The target, a DUF4426 domain-containing protein, had this sequence: MVAGFLTTAARAEQMVRYGDYQIHYIAFPSTFLQPEVAKALNIRRSKGIGVINVSVRKERPDGTTEPVSALVKGTATNQVEQQRVLDFQRVEERGGAYSLAQFLFTEGDPLRMDLEVWAEPGGRPFTVTFSTSLYPE

The starting design was a 64-residue minibinder: EMVELTKKDKDGKVLTIKVPEEKAETAFVQMEILMYLLFDKKKDRKVIVTIDENGNMSGEKEKV

The predicted pose of the binder on its target:
């Protein structure tokens, strides 16, 4: 009963929690990337290309978190059930760890993202599912 | 309810994220990465990012 409210509060649209792990995700148009950064990451800056960033953190007993270098796989599915594989690249820079993938989008059309996240080698993946709609700049 | 998170780097460049209160934790976690990803060190003085209730990002940049 009360647990339902905690689950709802812990499921803010940009984060999912599995045990001590937090999986943070955000999607944005590739044109928001600085040109130098996009080039370094081999991401095309284009009105029809979006970027999804996945950042995994592990909670410590003292309440702080630390970054986790995780393997991320996933798909993007459109409204007519056409599915495309997301090619995530893992990045470890500036004391952080995150995974980025680019994807095709049509302005305003929802895409369902189905992700699997391996926070530990050889472990079972965590699942993350969300929908996103992007608007070019 | 929208809240603002602000980060300023050593060079005086400012990132402001406007986000619904329920999304502030994840926005805070991602601020350092977003500062890196969204700033052109030579051109941008301030970057303002708004994340709406659906998680969609929009932004504007103030040039040097």
């Amino acid at each position: 009963m009360v647990a339902g409210f905690l689950t709802t509060a812990a499921r803010a649209e940009q984060m999912v929690r599995y045990g001590d792990y937090q999986i943070h995700y955000i999607a944005f148009p590739s044109t928001f990337l600085q040109p130098e950064v996009a080039k370094a990451l081999n991401i095309r800056r284009s009105k029809g290309i979006g970027v999804i960033n996945v950042s995994v953190r592990k909670e410590r007993p003292d309440g702080t978190t630390e970054p986790v270098s995780a393997l991320v796989k996933g798909t993007a599915t459109n409204q007519v059930e056409q599915q495309r594989v997301l090619d995530f690249q893992r990045v470890e820079e500036r004391g952080g760890a995150y995974s980025l993938a680019q994807f095709l989008f049509t302005e305003g059309d929802p895409l369902r993202m189905d992700l699997e996240v391996w926070a530990e080698p050889g472990g079972r993946p965590f699942t993350v599912t969300f929908s996103t709609s992007l608007y070019p700049e | 309810e929208m809240v603002e998170l602000t980060k300023k780097d050593k060079d005086g460049k400012v990132l402001t994220i406007k986000v619904p209160e329920e999304k502030a934790e994840t926005a805070f976690v991602q601020m350092e990465i977003l500062m890196y990803l969204l700033f052109d060190k030579k051109k941008d003085r301030k970057v303002i990012v708004t994340i709406d209730e659906n998680g969609n990002m929009s932004g504007e940049k103030e040039k040097v």

The binder laid its helix across target strands bearing H24, I26, F28 and Y98, reaching from the target's Q14 and R17 at one end to its F32, L33 and Q34 at the other. A binder strand also met the target's I26, F28 and F32. Nothing was measured experimentally; all structures and binding effects were computed.

The first trial made the helix edits T26V/L37I. Binder T26 had hydrogen-bonded to target H24 and the Q14 backbone, while L37 lay against target L33 and shared a backbone hydrogen bond with Q34. The variant came out behind the starting design in the prediction, with no reliable binding pose. Losing the threonine hydroxyl or placing branched isoleucine in the helix could have been responsible.

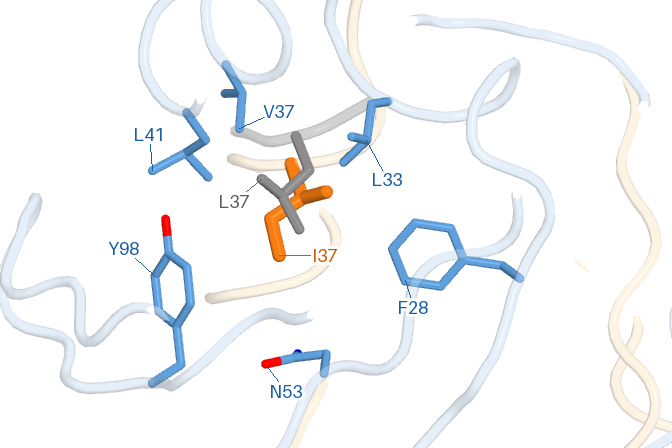
L37I near target L33, V37 and Y98, with the old side chain gray, the new one orange and target residues blue. Here and below, any dashes link polar atoms that lie close in one sampled model; the description keeps to bonds found in a majority of the models.

Trial 2 made E32P/L38M in the same helix, where E32 had grazed target R94 and L38 had rested on target F32. Predicted to bind more tightly, this design became the current lead. P32 made no consistent contact, but M38 reached target F28 as well as F32. Flexible methionine may have fitted these rings better, though the edits were not separated.

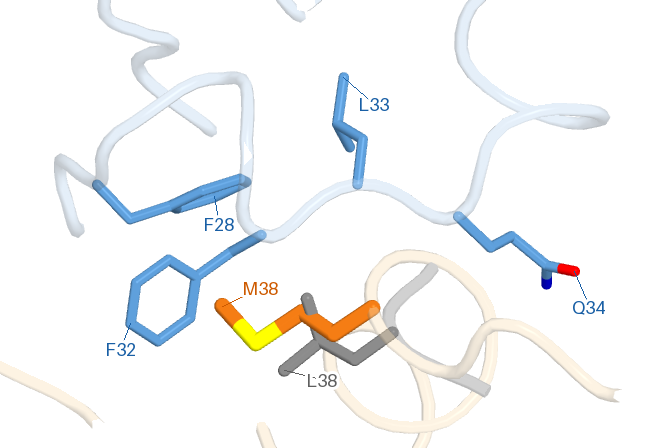
L38M beside target F28, F32 and L33.

In trial 3, M38K replaced that methionine beside target F28 and F32. Predicted binding was far weaker, and no dependable pose emerged. Lysine is about as long as methionine, so its charge was the likely problem on this nonpolar patch.

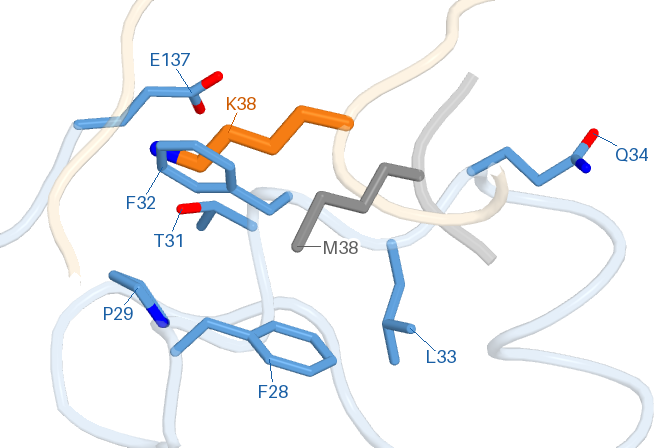
M38K, overlaid on the earlier design's pose, near target F28 and F32.

Trial 4 tested L37F/D40Q. Binder L37 had touched target L33 and L100, and D40, in the loop after the helix, had brushed target Q34 and P35. The pair fell behind the current lead in the prediction, and its placement was uncertain. The rigid ring may have fitted poorly, but D40Q could also have contributed.

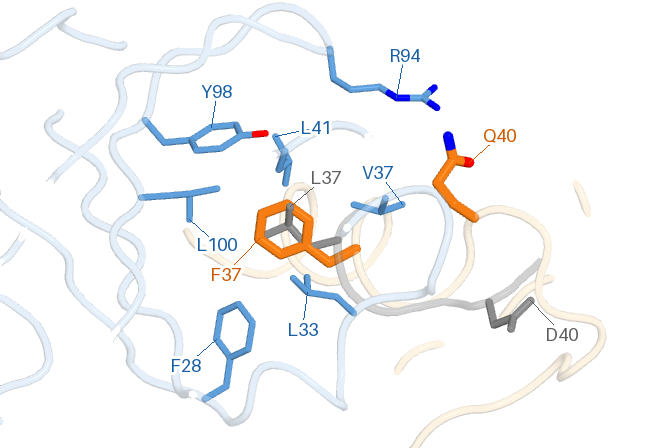
L37F/D40Q, with target L33, Y98 and L100.

Trial 5 introduced Q30M at a helix position lying against target H24 and I26. It came out ahead in the prediction and was kept. M30 preserved those contacts and added target Y25 and N53, suggesting that a nonpolar chain suited this part of the sheet better than an amide.

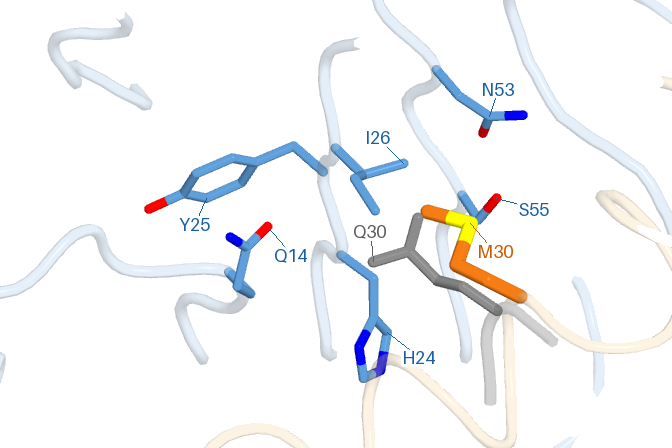
Q30M among target H24, Y25, I26 and N53.

Trial 6 made the loop edit F39L, where the binder had contacted target Q34 through a backbone hydrogen bond. Tighter binding was predicted, and the edit was carried forward. L39 made the same bond, so the contacts did not explain the gain.

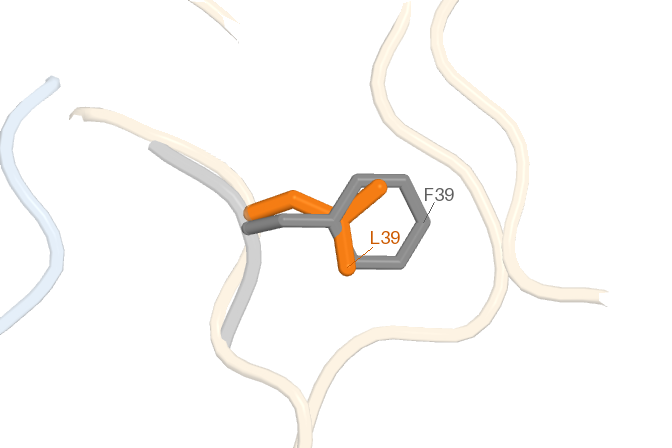
Close-up of the binder's F39L edit.

In trial 7, L34H changed a helix residue that had only skimmed target F28. The variant came out far behind in the prediction and could not be placed with confidence. Polar histidine may have disturbed the nonpolar interface edge or the binder's own packing.

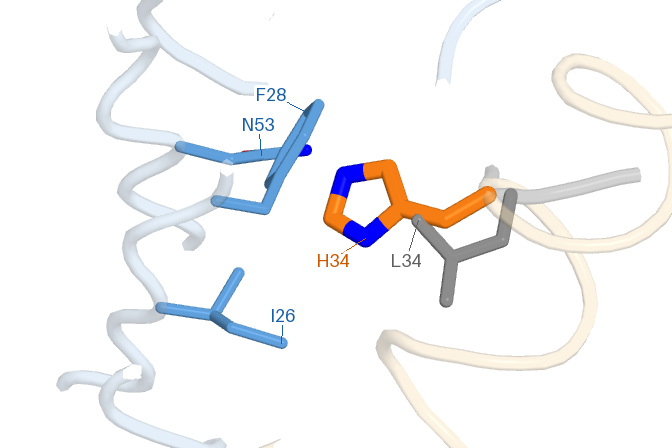
L34H near target I26, F28 and N53.

Trial 8 returned to the loop with L39Q, at the backbone link to target Q34. This design was predicted to bind much more weakly. The hydrogen bond survived, so the cause may have lain in how the side chain supported the binder's loop.

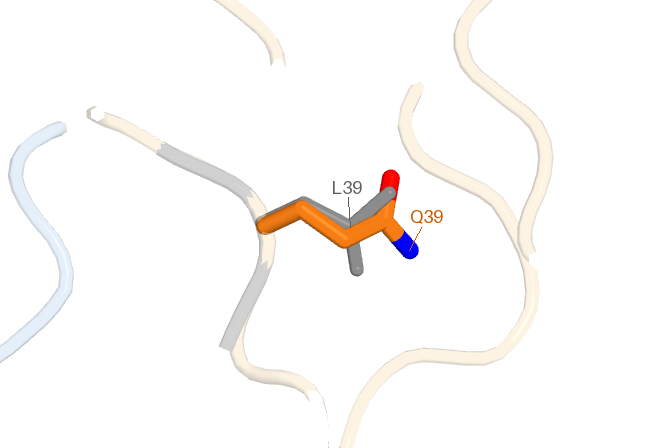
Close-up of the binder's L39Q edit.

Trial 9 reversed a helix charge with E25K, where the glutamate had hydrogen-bonded to target Q22. The prediction was essentially unchanged, and the current lead was retained. K25 lost that bond and sat near the positive target R17, perhaps tolerated because a flexible lysine can turn toward solvent.

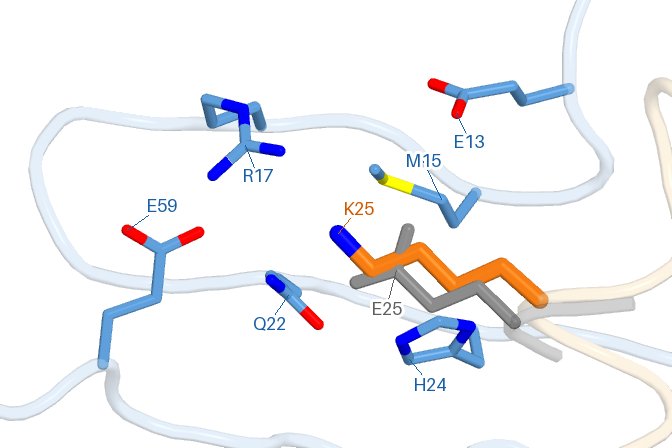
E25K near target R17, Q22 and E59.

Trial 10 combined K23L/M57L. Binder K23, in a loop, had leaned on target Q14, and M57, in a strand, on target I26, F28 and F32. The pair came out ahead in the prediction and became the current lead. Both leucines kept their predecessors' partners, and binder E25 formed a salt bridge with target R17. Less flexible side chains may have helped, though neither edit could be credited alone.

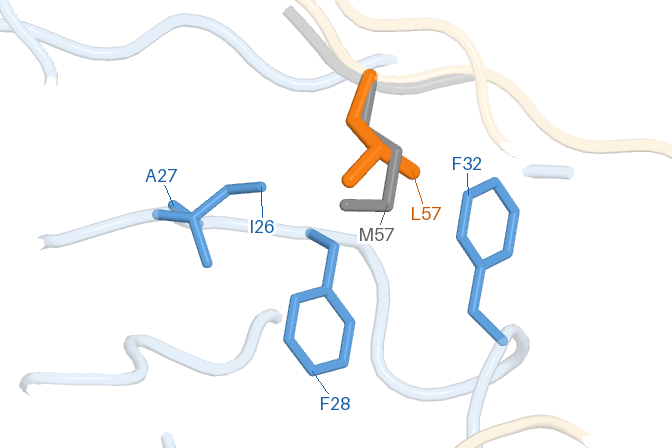
M57L against target I26, F28 and F32.

Trial 11 made M38F/N56H, replacing the methionine on target F28 and F32 and a strand residue in marginal contact with target S133 and Y135. Predicted binding stayed about level, and neither edit was adopted. F38 additionally reached target L33, and H56 settled against target Y135. The nonpolar patch apparently accepted a ring, unless opposing effects cancelled.

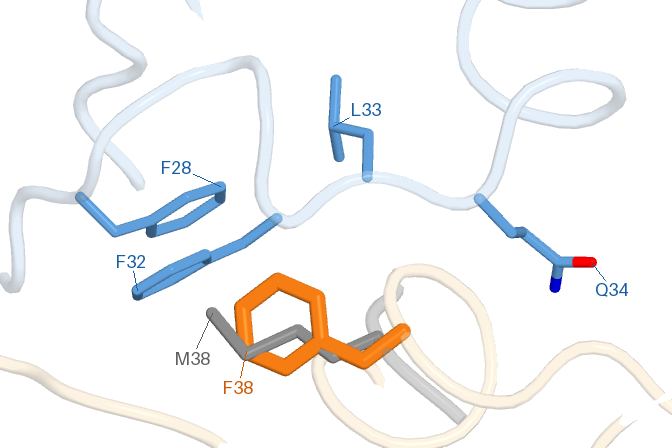
M38F beside target F28, F32 and L33.

In trial 12, G59V added a side chain to a strand position that had scarcely reached target F32. The design was predicted to bind more tightly and took over as the current lead. V59 rested on the F32 ring, probably filling empty space, and valine also suits a strand better than glycine does.

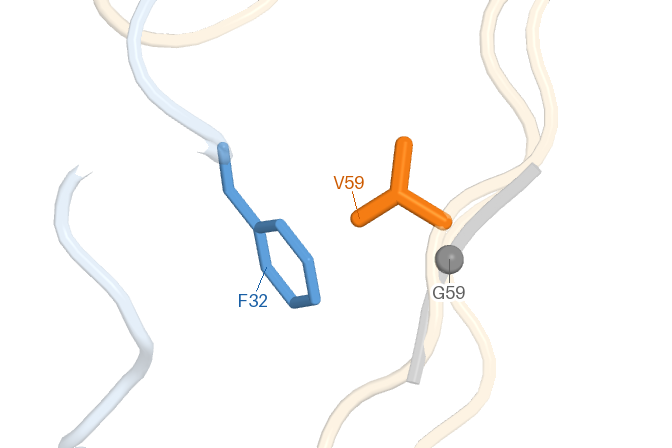
G59V next to target F32.

Trial 13 paired L37Y/L57I, exchanging the leucine on target L33 and L100 and the one on target I26, F28 and F32. It came out behind in the prediction. I57 kept the same partners, while Y37 lost target L100, gained F28, L41 and Y98, and hydrogen-bonded to target N53. Binder M30 lost its contact with N53, so the larger ring may have displaced existing packing, although L57I could have shared the blame.

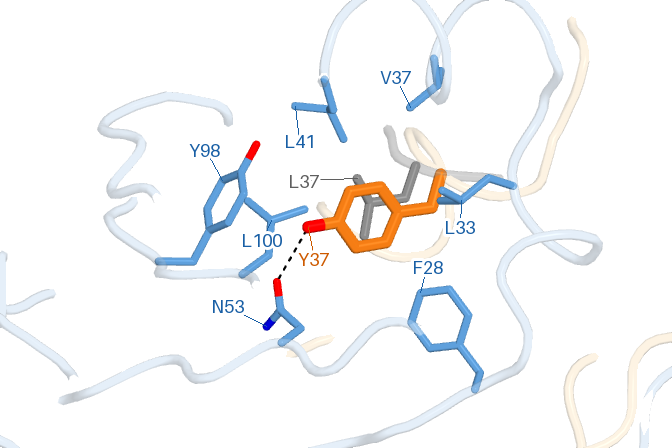
L37Y among target F28, L33, L41, N53 and Y98.

Trial 14 tested E25R/L57F. Binder E25 had formed a salt bridge with target R17 and a hydrogen bond with Q22, near the like-charged target E59, while L57 lay on target I26, F28 and F32. Much weaker binding was predicted. R25 lost both bonds and brought positive charge near R17, whereas F57 retained its partners. Since E25K had been tolerated, charge reversal alone seemed an incomplete explanation, and the bulk of either new residue may have mattered.

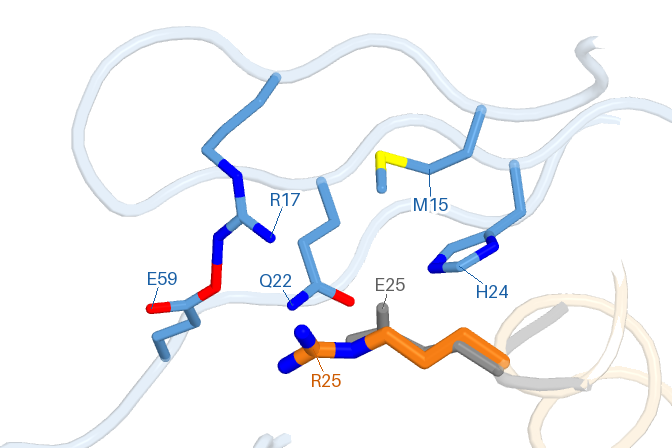
E25R near target R17, Q22 and E59.

Trial 15 made L39W at the loop position whose backbone bonded to target Q34. It landed far behind in the prediction. The bond again persisted, leaving the loss unexplained by contacts. Taken with the phenylalanine and glutamine variants, this suggested that the loop preferred a nonpolar side chain of moderate size.

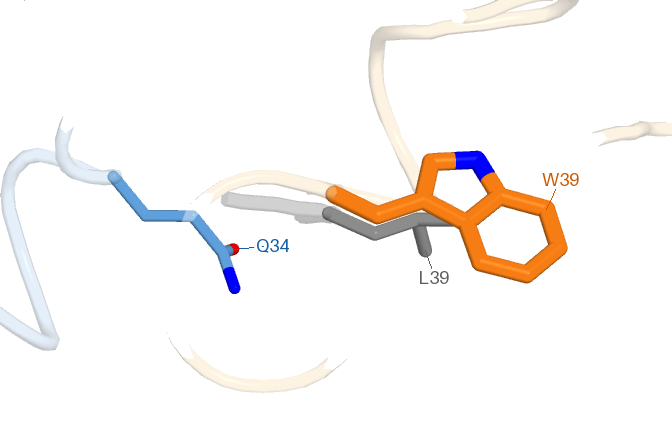
L39W beside target Q34.

In trial 16, L37K replaced the helix leucine lying against target L33 and L100. The variant was predicted to bind far more weakly and had no trustworthy pose. Burying a charge among these nonpolar residues was probably costly.

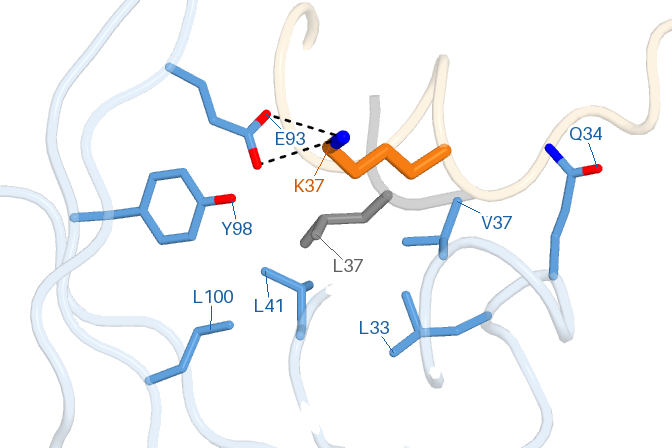
L37K near target L33, V37 and L100.

The best design overall was the one from trial 12, carrying K23L/Q30M/E32P/L38M/F39L/M57L/G59V. It came out far ahead of the starting design in the prediction, with a confidently modelled interface.

Its sequence was: EMVELTKKDKDGKVLTIKVPEELAETAFVMMPILMYLMLDKKKDRKVIVTIDENGNLSVEKEKV

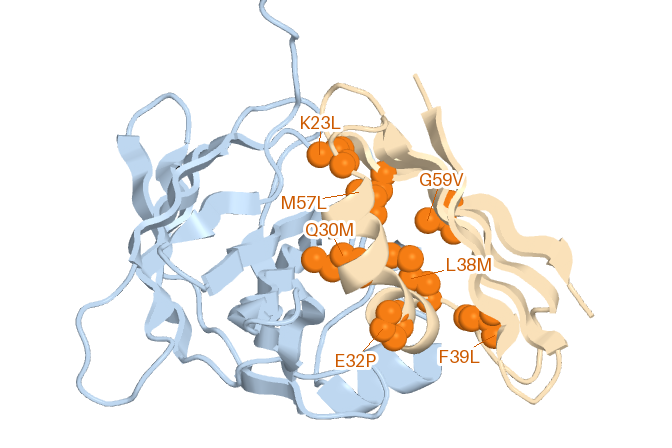
The final complex, with the target pale blue, the binder pale orange and side chains that differ from the start as orange spheres.

Overall, the predictions favored nonpolar coverage of the target's I26, F28, F32 and L33. Methionine at binder position 30 served the sheet around target H24 and I26, and valine at 59 covered target F32. Methionine at 38 and leucine at 57 completed this packing, though each entered alongside another edit. Leucine was the preferred residue at binder 37, against target L33 and L100, and at 34 and 39, despite their little direct side-chain contact. Polar anchors framed these contacts: binder T26 bonded to target H24, and the backbone at binder 36, 37 and 39 bonded to target Q34. The bond from binder E25 to target Q22 appeared dispensable.

The predictions argued most clearly against lysine at binder 37 or 38, histidine at 34, and glutamine or tryptophan at 39. Aromatic rings at 37 and 57 also fared poorly, though only in paired edits. The modelled site favored well-fitted hydrophobic side chains, and extra bulk or extra contacts did not by themselves make a better design.